Mutating a minibinder against a Labrys glyoxalase

The target is a glyoxalase from Labrys, possibly a single domain of it: MNQAVTARLTGAIPTLASLSFEETTQFYQRLGFEVLHSDISFLLLHRDGVRVSFWLTGNRRVPQATSCWLEVTGIAALYEHFNALNIVHRKGHLEAKPWGTREFSITDCHGNLIRFAEQLQEH

The starting binder has 65 residues: QDYSKLSEEEKERAADELMAEYKELIRQGKATEKVKRATAEEAAKIGLLNPQQSTNYVSQADLYV

A model of the two together, with the target as the first chain:
């Protein structure tokens, strides 16, 4: 085989913190995520080709200091789904931002902040 | 304000009290940037989180009020 391989990045996997993989799994399954891998020290969830990972901590404040961004399409429909589950915080409702996205946010069962963002216009 | 001599339980209590005071200021509309910065600095001094974690922790607190 004489074909050159071009290396390209294909995505990113946020790393968040969990106090209990059972509780984290139950929470994210309500959001449509499924378990891809789970062992004593590592939990990997996925939805729509997006993966999110967790490490186990006993420090209850660490998840509350941890966050990630997820880029999405169809954010209005996603927002309506999560809002109907009563997990969108009153200060994290869907709104347009000065930097050209629409965004909303949630906190998970242990306090990790998840921001969902969609570019308002191409360009 | 020397938290290094406190037990782990005493540090936890100090951190809870600090955050409760800050959250009350948020509810009252008195959580200015100066107050937020001072709160994050004090949280870092307690030592249960490193300085960057303390900043994030205080910054995200609004979502728990």
């Amino acid at each position: 085989m004489n074909q050159a391989v071009t290396a390209r990045l294909t995505g990113a996997i946020p790393t968040l913190a969990s106090l209990s993989f059972e509780e984290t799994t139950q929470f994210y399954q309500r959001l449509g995520f499924e378990v891809l891998h789970s062992d004593i020290s590592f939990l990997l969830l996925h939805r729509d080709g997006v993966r999110v990972s967790f490490w186990l901590t006993g420090n209850r404040r660490v998840p509350q200091a941890t966050s990630c961004w997820l880029e999405v399409t169809g954010i209005a429909a996603l927002y309506e789904h999560f809002n109907a589950l009563n997990i969108v915080h009153r200060k994290g409702h869907l709104e347009a931002k000065p930097w050209g996205t629409r965004e909303f946010s949630i906190t998970d069962c242990h306090g990790n902040l998840i921001r969902f963002a969609e570019q308002l216009q191409e360009h | 304000q020397d938290y290094s001599k406190l037990s782990e339980e005493e540090k936890e209590r100090a951190a809870d009290e600090l955050m409760a005071e800050y959250k009350e200021l948020i509810r009252q509309g008195k959580a200015t940037e100066k107050v937020k910065r001072a709160t994050a600095e004090e949280a870092a001094k307690i030592g249960l989180l490193n300085p960057q974690q303390s900043t994030n922790y205080v910054s995200q607190a609004d979502l728990y009020v």

The site includes a short target helix from Arg61 to Ala65, loop residues on either side of it, a loop from His89 to Gly92, and strand residues such as Thr107, Leu113 and Arg115. At the start, the binder's first helix sets Glu12 and Asp16 against target Arg60 and Arg61. Its loop residues Leu48 and Leu49 lie alongside, and its third helix runs from target Ala65 toward Lys91.

Nothing here is measured in a lab: every structure and outcome is a computed prediction. Each trial mutates the best design so far, the incumbent, and is compared with it.

1. Under M19Q, Y57F, L63W and Y64Q, the interface is predicted to become stronger. Binder Gln19 hydrogen-bonds to target Gln64, where methionine had no steady contact. Phe57 still rests on target Arg61 and Gln64 but loses the tyrosine's hydrogen bond and Ala65 contact. The larger Trp63 trades target Thr107 for Gly92 and Ser105. Binder Gln64 keeps a hydrogen bond to the target's Gly111 backbone, with less packing than tyrosine had. The mutations share the credit, and all enter the incumbent.

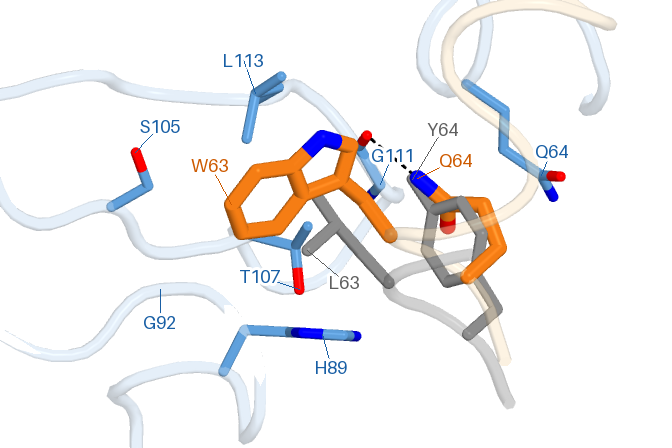
L63W and Y64Q near target His89, Thr107 and Leu113, with old side chains in gray, new ones in orange and target residues in blue. Throughout, dashed lines are the polar contacts of just the one model drawn; only those that persist from model to model count as bonds in the text.

2. Binding with Q60N is predicted to worsen. This shorter amide in the third helix keeps its hydrogen bonds to the target backbone at Gln64 and Thr66, but exchanges contacts with Ser67 and Ala65 for packing on Leu113. Binder Asp62 also loses its salt bridge to target Lys91, and Trp63 its backbone bond to His89, which may explain the decline. The incumbent stands.

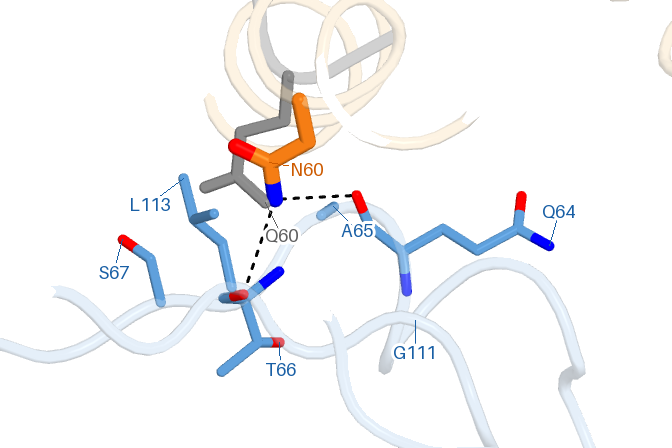
Q60N beside target Gln64, Thr66, Ser67 and Leu113.

3. With Q60N and D62Y, predicted binding improves. Tyr62 lies against target Lys91 without aspartate's salt bridge, and binder Val65 gains backbone hydrogen bonds to target Arg90 and Lys91, although some contacts elsewhere lapse. Since Q60N alone is unfavorable, D62Y makes the difference in this pair, perhaps because a ring fits well along lysine's hydrocarbon stem. Both mutations are carried forward.

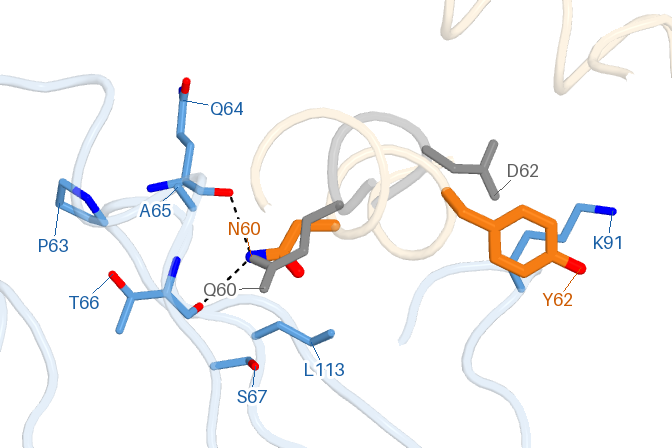
Q60N and D62Y with target Gln64, Thr66, Lys91 and Leu113.

4. Following W63F, the binder is expected to hold the target more tightly. The smaller ring stays on target Leu113 and Arg115 but leaves Lys91, which binder Val65 now touches. Phenylalanine may be large enough to cover the strand surface while leaving room for the binder's tail. Phe63 joins the incumbent.

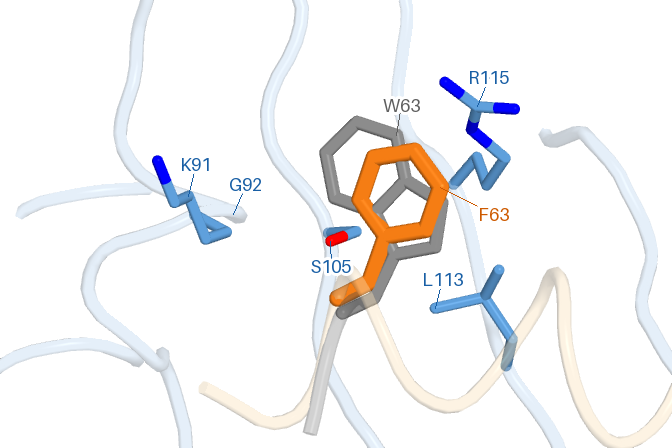
W63F among target Lys91, Leu113 and Arg115.

5. In the D16Q, I26Q, Q53V and F57H variant, the modelled interaction is greatly weakened, and no reliable binding arrangement emerges. Gln16 lacks the charge that paired with target Arg60 and Arg61, and His57 puts a more polar ring where phenylalanine covered target Gln64 and Ala65. These are likelier causes than the mutations at binder Ile26 and Gln53, which only graze the target, but none is isolated. All are discarded.

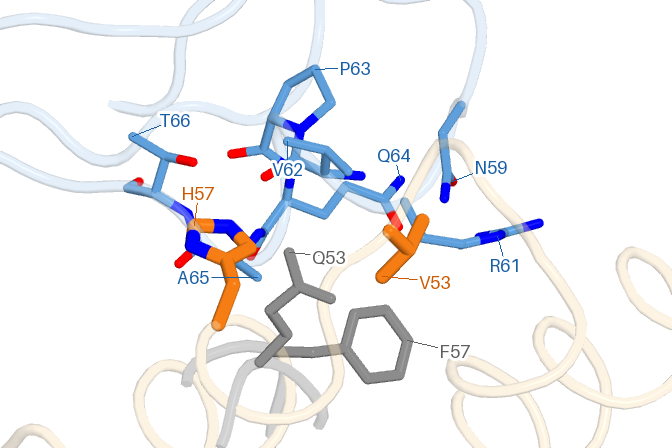
F57H and Q53V, overlaid on the earlier design's pose, near target Val62, Gln64 and Ala65.

6. Under A15M and L48F, the interface is predicted to strengthen. Met15 in the first helix and Phe48 in the loop both press against target Arg61, as their predecessors did, and Phe48 keeps the backbone hydrogen bond to target Asn59. The partners are unchanged, so the larger side chains may simply bury more of the arginine. The pair enters the incumbent, with neither tested alone.

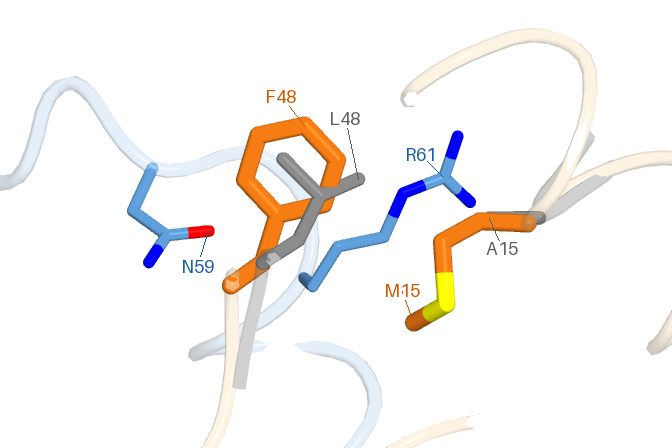
L48F and A15M beside target Asn59 and Arg61.

7. Binding with M15D and R27H is predicted to worsen sharply, leaving the binder's placement uncertain. Aspartate might seem a natural partner for target Arg61, but it replaces nonpolar packing and adds a charge close to binder Glu12 and Asp16. Binder Arg27 only brushes target Arg90, so M15D is the more plausible cause, though unproven. Neither is kept.

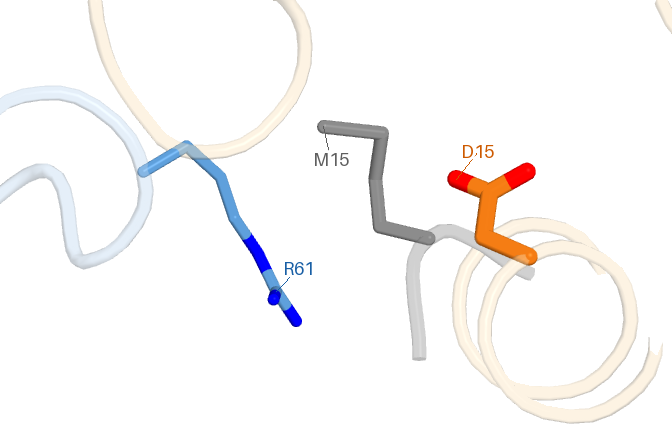
M15D next to target Arg61, overlaid on the earlier design's pose.

8. With D16F, predicted binding weakens greatly, and the complex can no longer be modelled with confidence. This single mutation replaces the carboxylate that forms a salt bridge to target Arg61 with a bulky, uncharged ring. Although that arginine accepts nonpolar neighbors elsewhere, it appears to need a charged partner here. Asp16 stays.

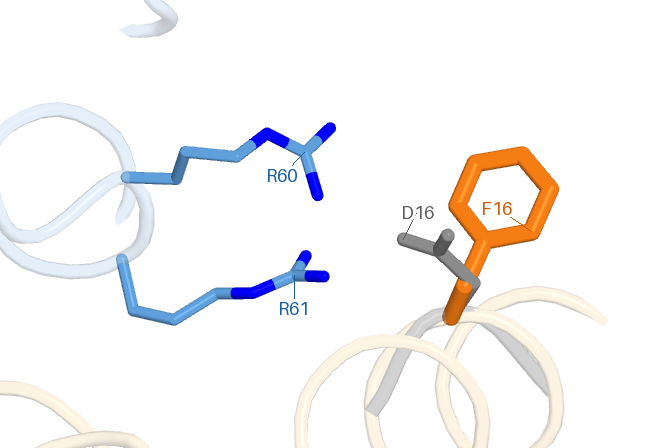
D16F near target Arg60 and Arg61, overlaid on the earlier design's pose.

9. Following E12K and L49F, the binder is expected to bind far less tightly, with no dependable placement. Binder Glu12 forms salt bridges to target Arg60 and Arg61, so lysine would turn attraction into repulsion. Phe49 may also crowd the spot that leucine fills against target Arg61, Val62 and Ala65. Their effects cannot be separated, and both are dropped.

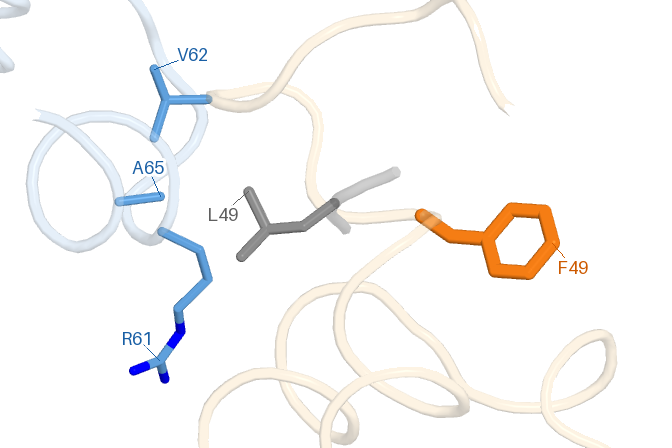
L49F against target Arg61, Val62 and Ala65, overlaid on the earlier design's pose.

10. In the Q64Y variant, the computed interaction is much weaker. Binder Gln64 touches only target Thr107 in the incumbent. The restored tyrosine keeps that contact, adds packing on target Gln64 and Gly111, and hydrogen-bonds to the Gly111 backbone. These richer contacts do not explain the loss, and they show why contacts alone are a poor guide. The incumbent keeps glutamine.

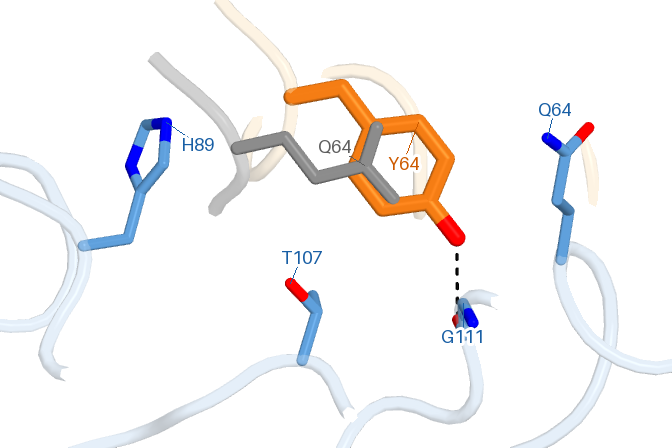
Q64Y among target Gln64, Thr107 and Gly111.

11. Under F48V, F57H, F63T and Q64S, the predicted interface becomes far weaker, with no trustworthy model of the complex. The mutations remove phenyl rings from target Arg61, from Gln64 and Ala65, and from Leu113 and Arg115, while shortening the side chain on Thr107. Packing probably suffers across the whole site, so no one position can be blamed. The incumbent is unchanged.

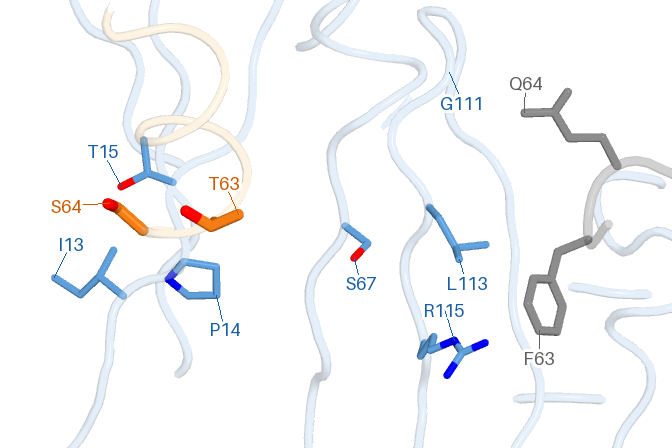
F63T and Q64S, overlaid on the earlier design's pose, near target Gly111, Leu113 and Arg115.

12. Binding with D16W, F48Q, F57L and Y62E is predicted to worsen greatly, and the binder finds no clear position. Trp16 gives up the salt bridge to target Arg61, as Phe16 did in trial 8, which may be enough by itself. The other mutations remove rings from target Arg61, Ala65 and Lys91. Glu62 could in principle pair with that lysine, but it does not rescue the variant, which is set aside.

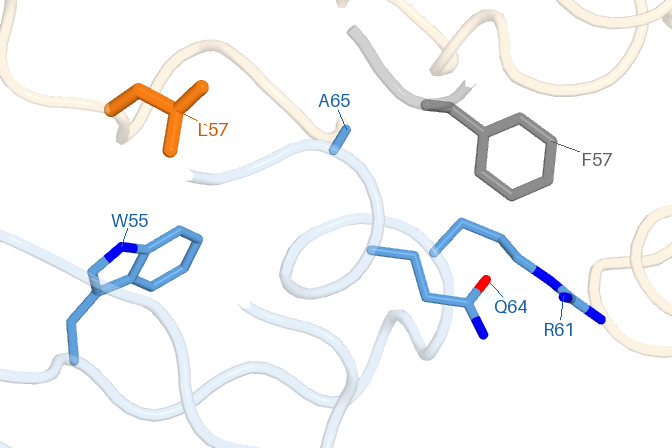
F57L near target Arg61, Gln64 and Ala65, overlaid on the earlier design's pose.

13. With E12A, Q19D, N60Y and F63N, predicted binding falls steeply, and the docking is unresolved. Ala12 cannot form salt bridges to the target's arginines. Tyr60 replaces a compact amide that bonds to the target backbone, and Asn63 offers Leu113 little nonpolar surface. Any of these could be costly, whereas binder Gln19 has only a marginal contact to lose. None is retained.

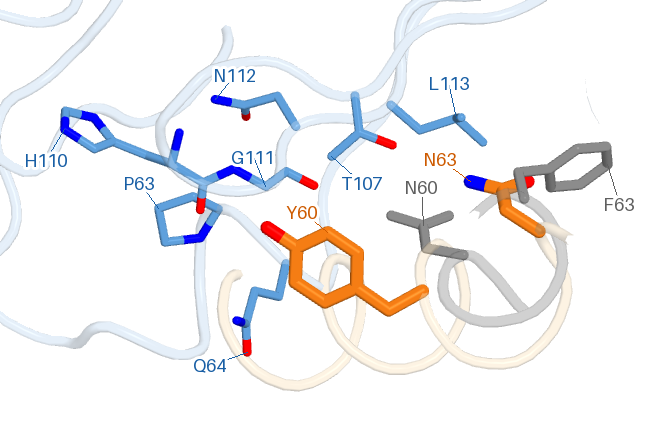
N60Y and F63N, overlaid on the earlier design's pose, near target Gln64, Thr107 and Leu113.

14. Following M15I, Y62D, F63W and V65Y, the binder is expected to bind much more loosely, and its placement is unreliable. Ile15 sets a branched side chain against target Arg61, Asp62 undoes the favorable mutation of trial 3, and Trp63 and Tyr65 add bulk near target Lys91. Asp62 and Trp63 both occur in earlier incumbents, so the cause may lie in the combination or in the other mutations. The incumbent remains.

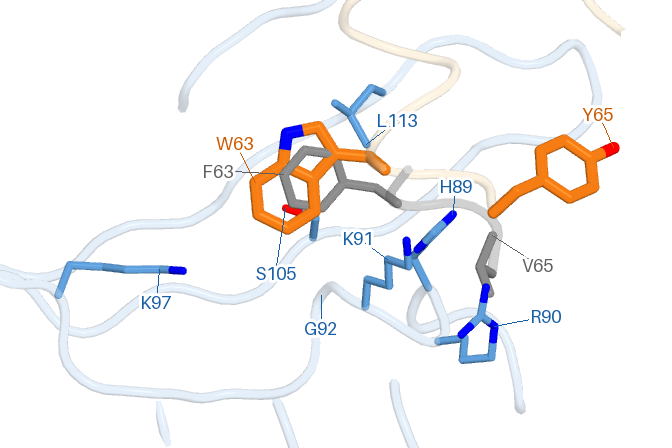
F63W and V65Y near target Arg90, Lys91 and Leu113.

15. In the F63L variant, the predicted interaction is greatly weakened. Leucine, the starting residue, still touches target Leu113 but no longer reaches Arg115, and a new contact between binder Gln64 and target His89 does not compensate. A flat aromatic face probably spans the leucine and arginine better than a short aliphatic chain does. Phe63 stays.

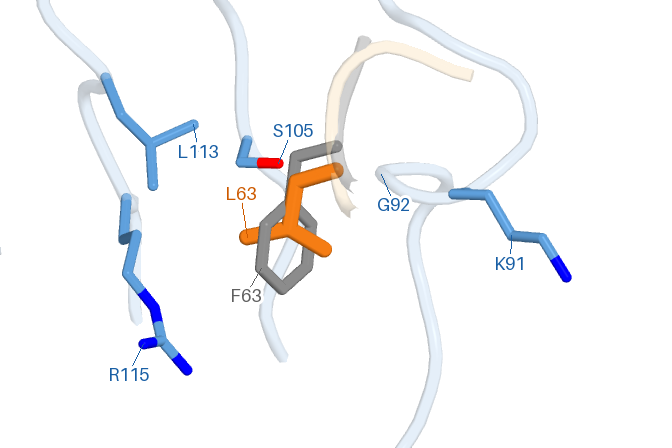
F63L beside target Leu113 and Arg115.

16. Under Y62F, the interface is predicted to become far weaker, and no convincing complex forms in the model. Only a hydroxyl is removed. Tyr62 lies on target Lys91 with no hydrogen bond to the target, so its contacts do not explain so large an effect. Some polarity may be useful here, as earlier incumbents carry aspartate. Tyrosine is retained.

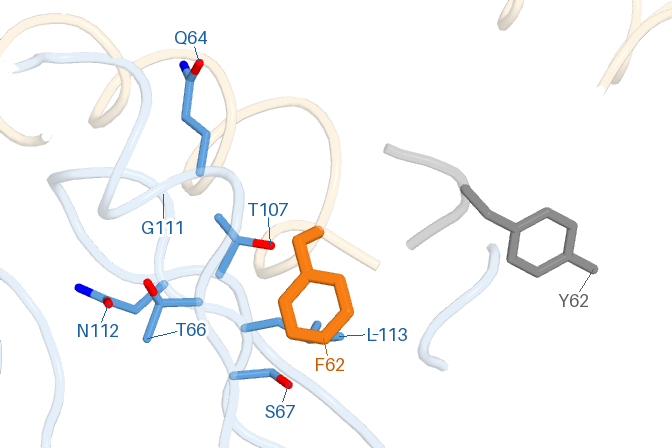
Y62F, overlaid on the earlier design's pose, with target Gln64, Thr66, Thr107 and Leu113.

17. Binding with F63W is predicted to hold. Tryptophan covers target Leu113 and Arg115 and again reaches Lys91. The advantage of phenylalanine in trial 4 therefore seems to depend on the rest of the binder, and tryptophan alone cannot account for trial 14. With no clear gain, the incumbent keeps Phe63.

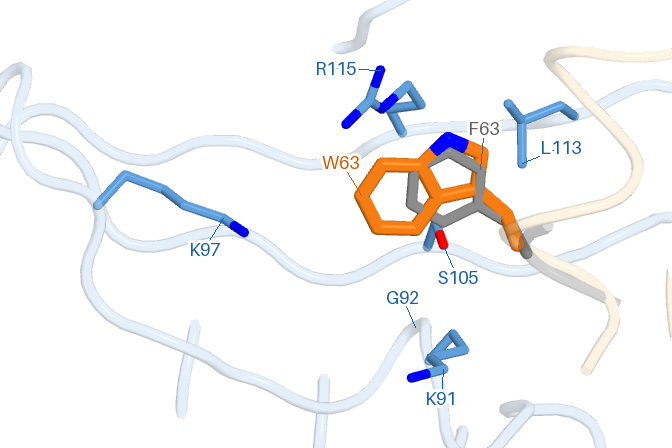
F63W against target Lys91, Leu113 and Arg115.

The best design is the one from trial 6, carrying A15M, M19Q, L48F, Y57F, Q60N, D62Y, L63F and Y64Q. Its interface is modelled with confidence, and it is predicted to bind far better than the starting binder.

Its sequence is: QDYSKLSEEEKERAMDELQAEYKELIRQGKATEKVKRATAEEAAKIGFLNPQQSTNFVSNAYFQV

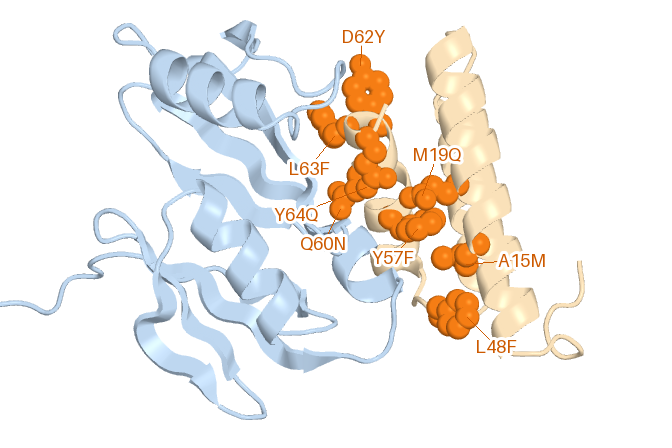
The final complex, with the target in pale blue, the binder in pale orange and side chains that differ from the start as orange spheres.

Around target Arg60 and Arg61, the predictions favor acidic side chains at binder positions 12 and 16, with nonpolar packing on Arg61 from Met15, Phe48 and Leu49. Asp16 has the most direct support, since the others are only mutated in combination. Along the target's short helix, the best design uses Phe57 for packing and a small amide, Asn60, to bond to the backbone, though asparagine is favored only in company with Tyr62.

At the binder's far end, the predictions favor Tyr62 on target Lys91, phenylalanine or tryptophan at position 63 across Leu113 and Arg115, and glutamine at position 64 by Thr107, with the Val65 backbone bonded to the target's Arg90 and Lys91. They argue against phenylalanine at binder position 16 or 62, leucine at 63 and tyrosine at 64, each very costly alone. Less directly, they also disfavor a positive charge at position 12, an acid at 15, and stripping several aromatic rings from the interface at once.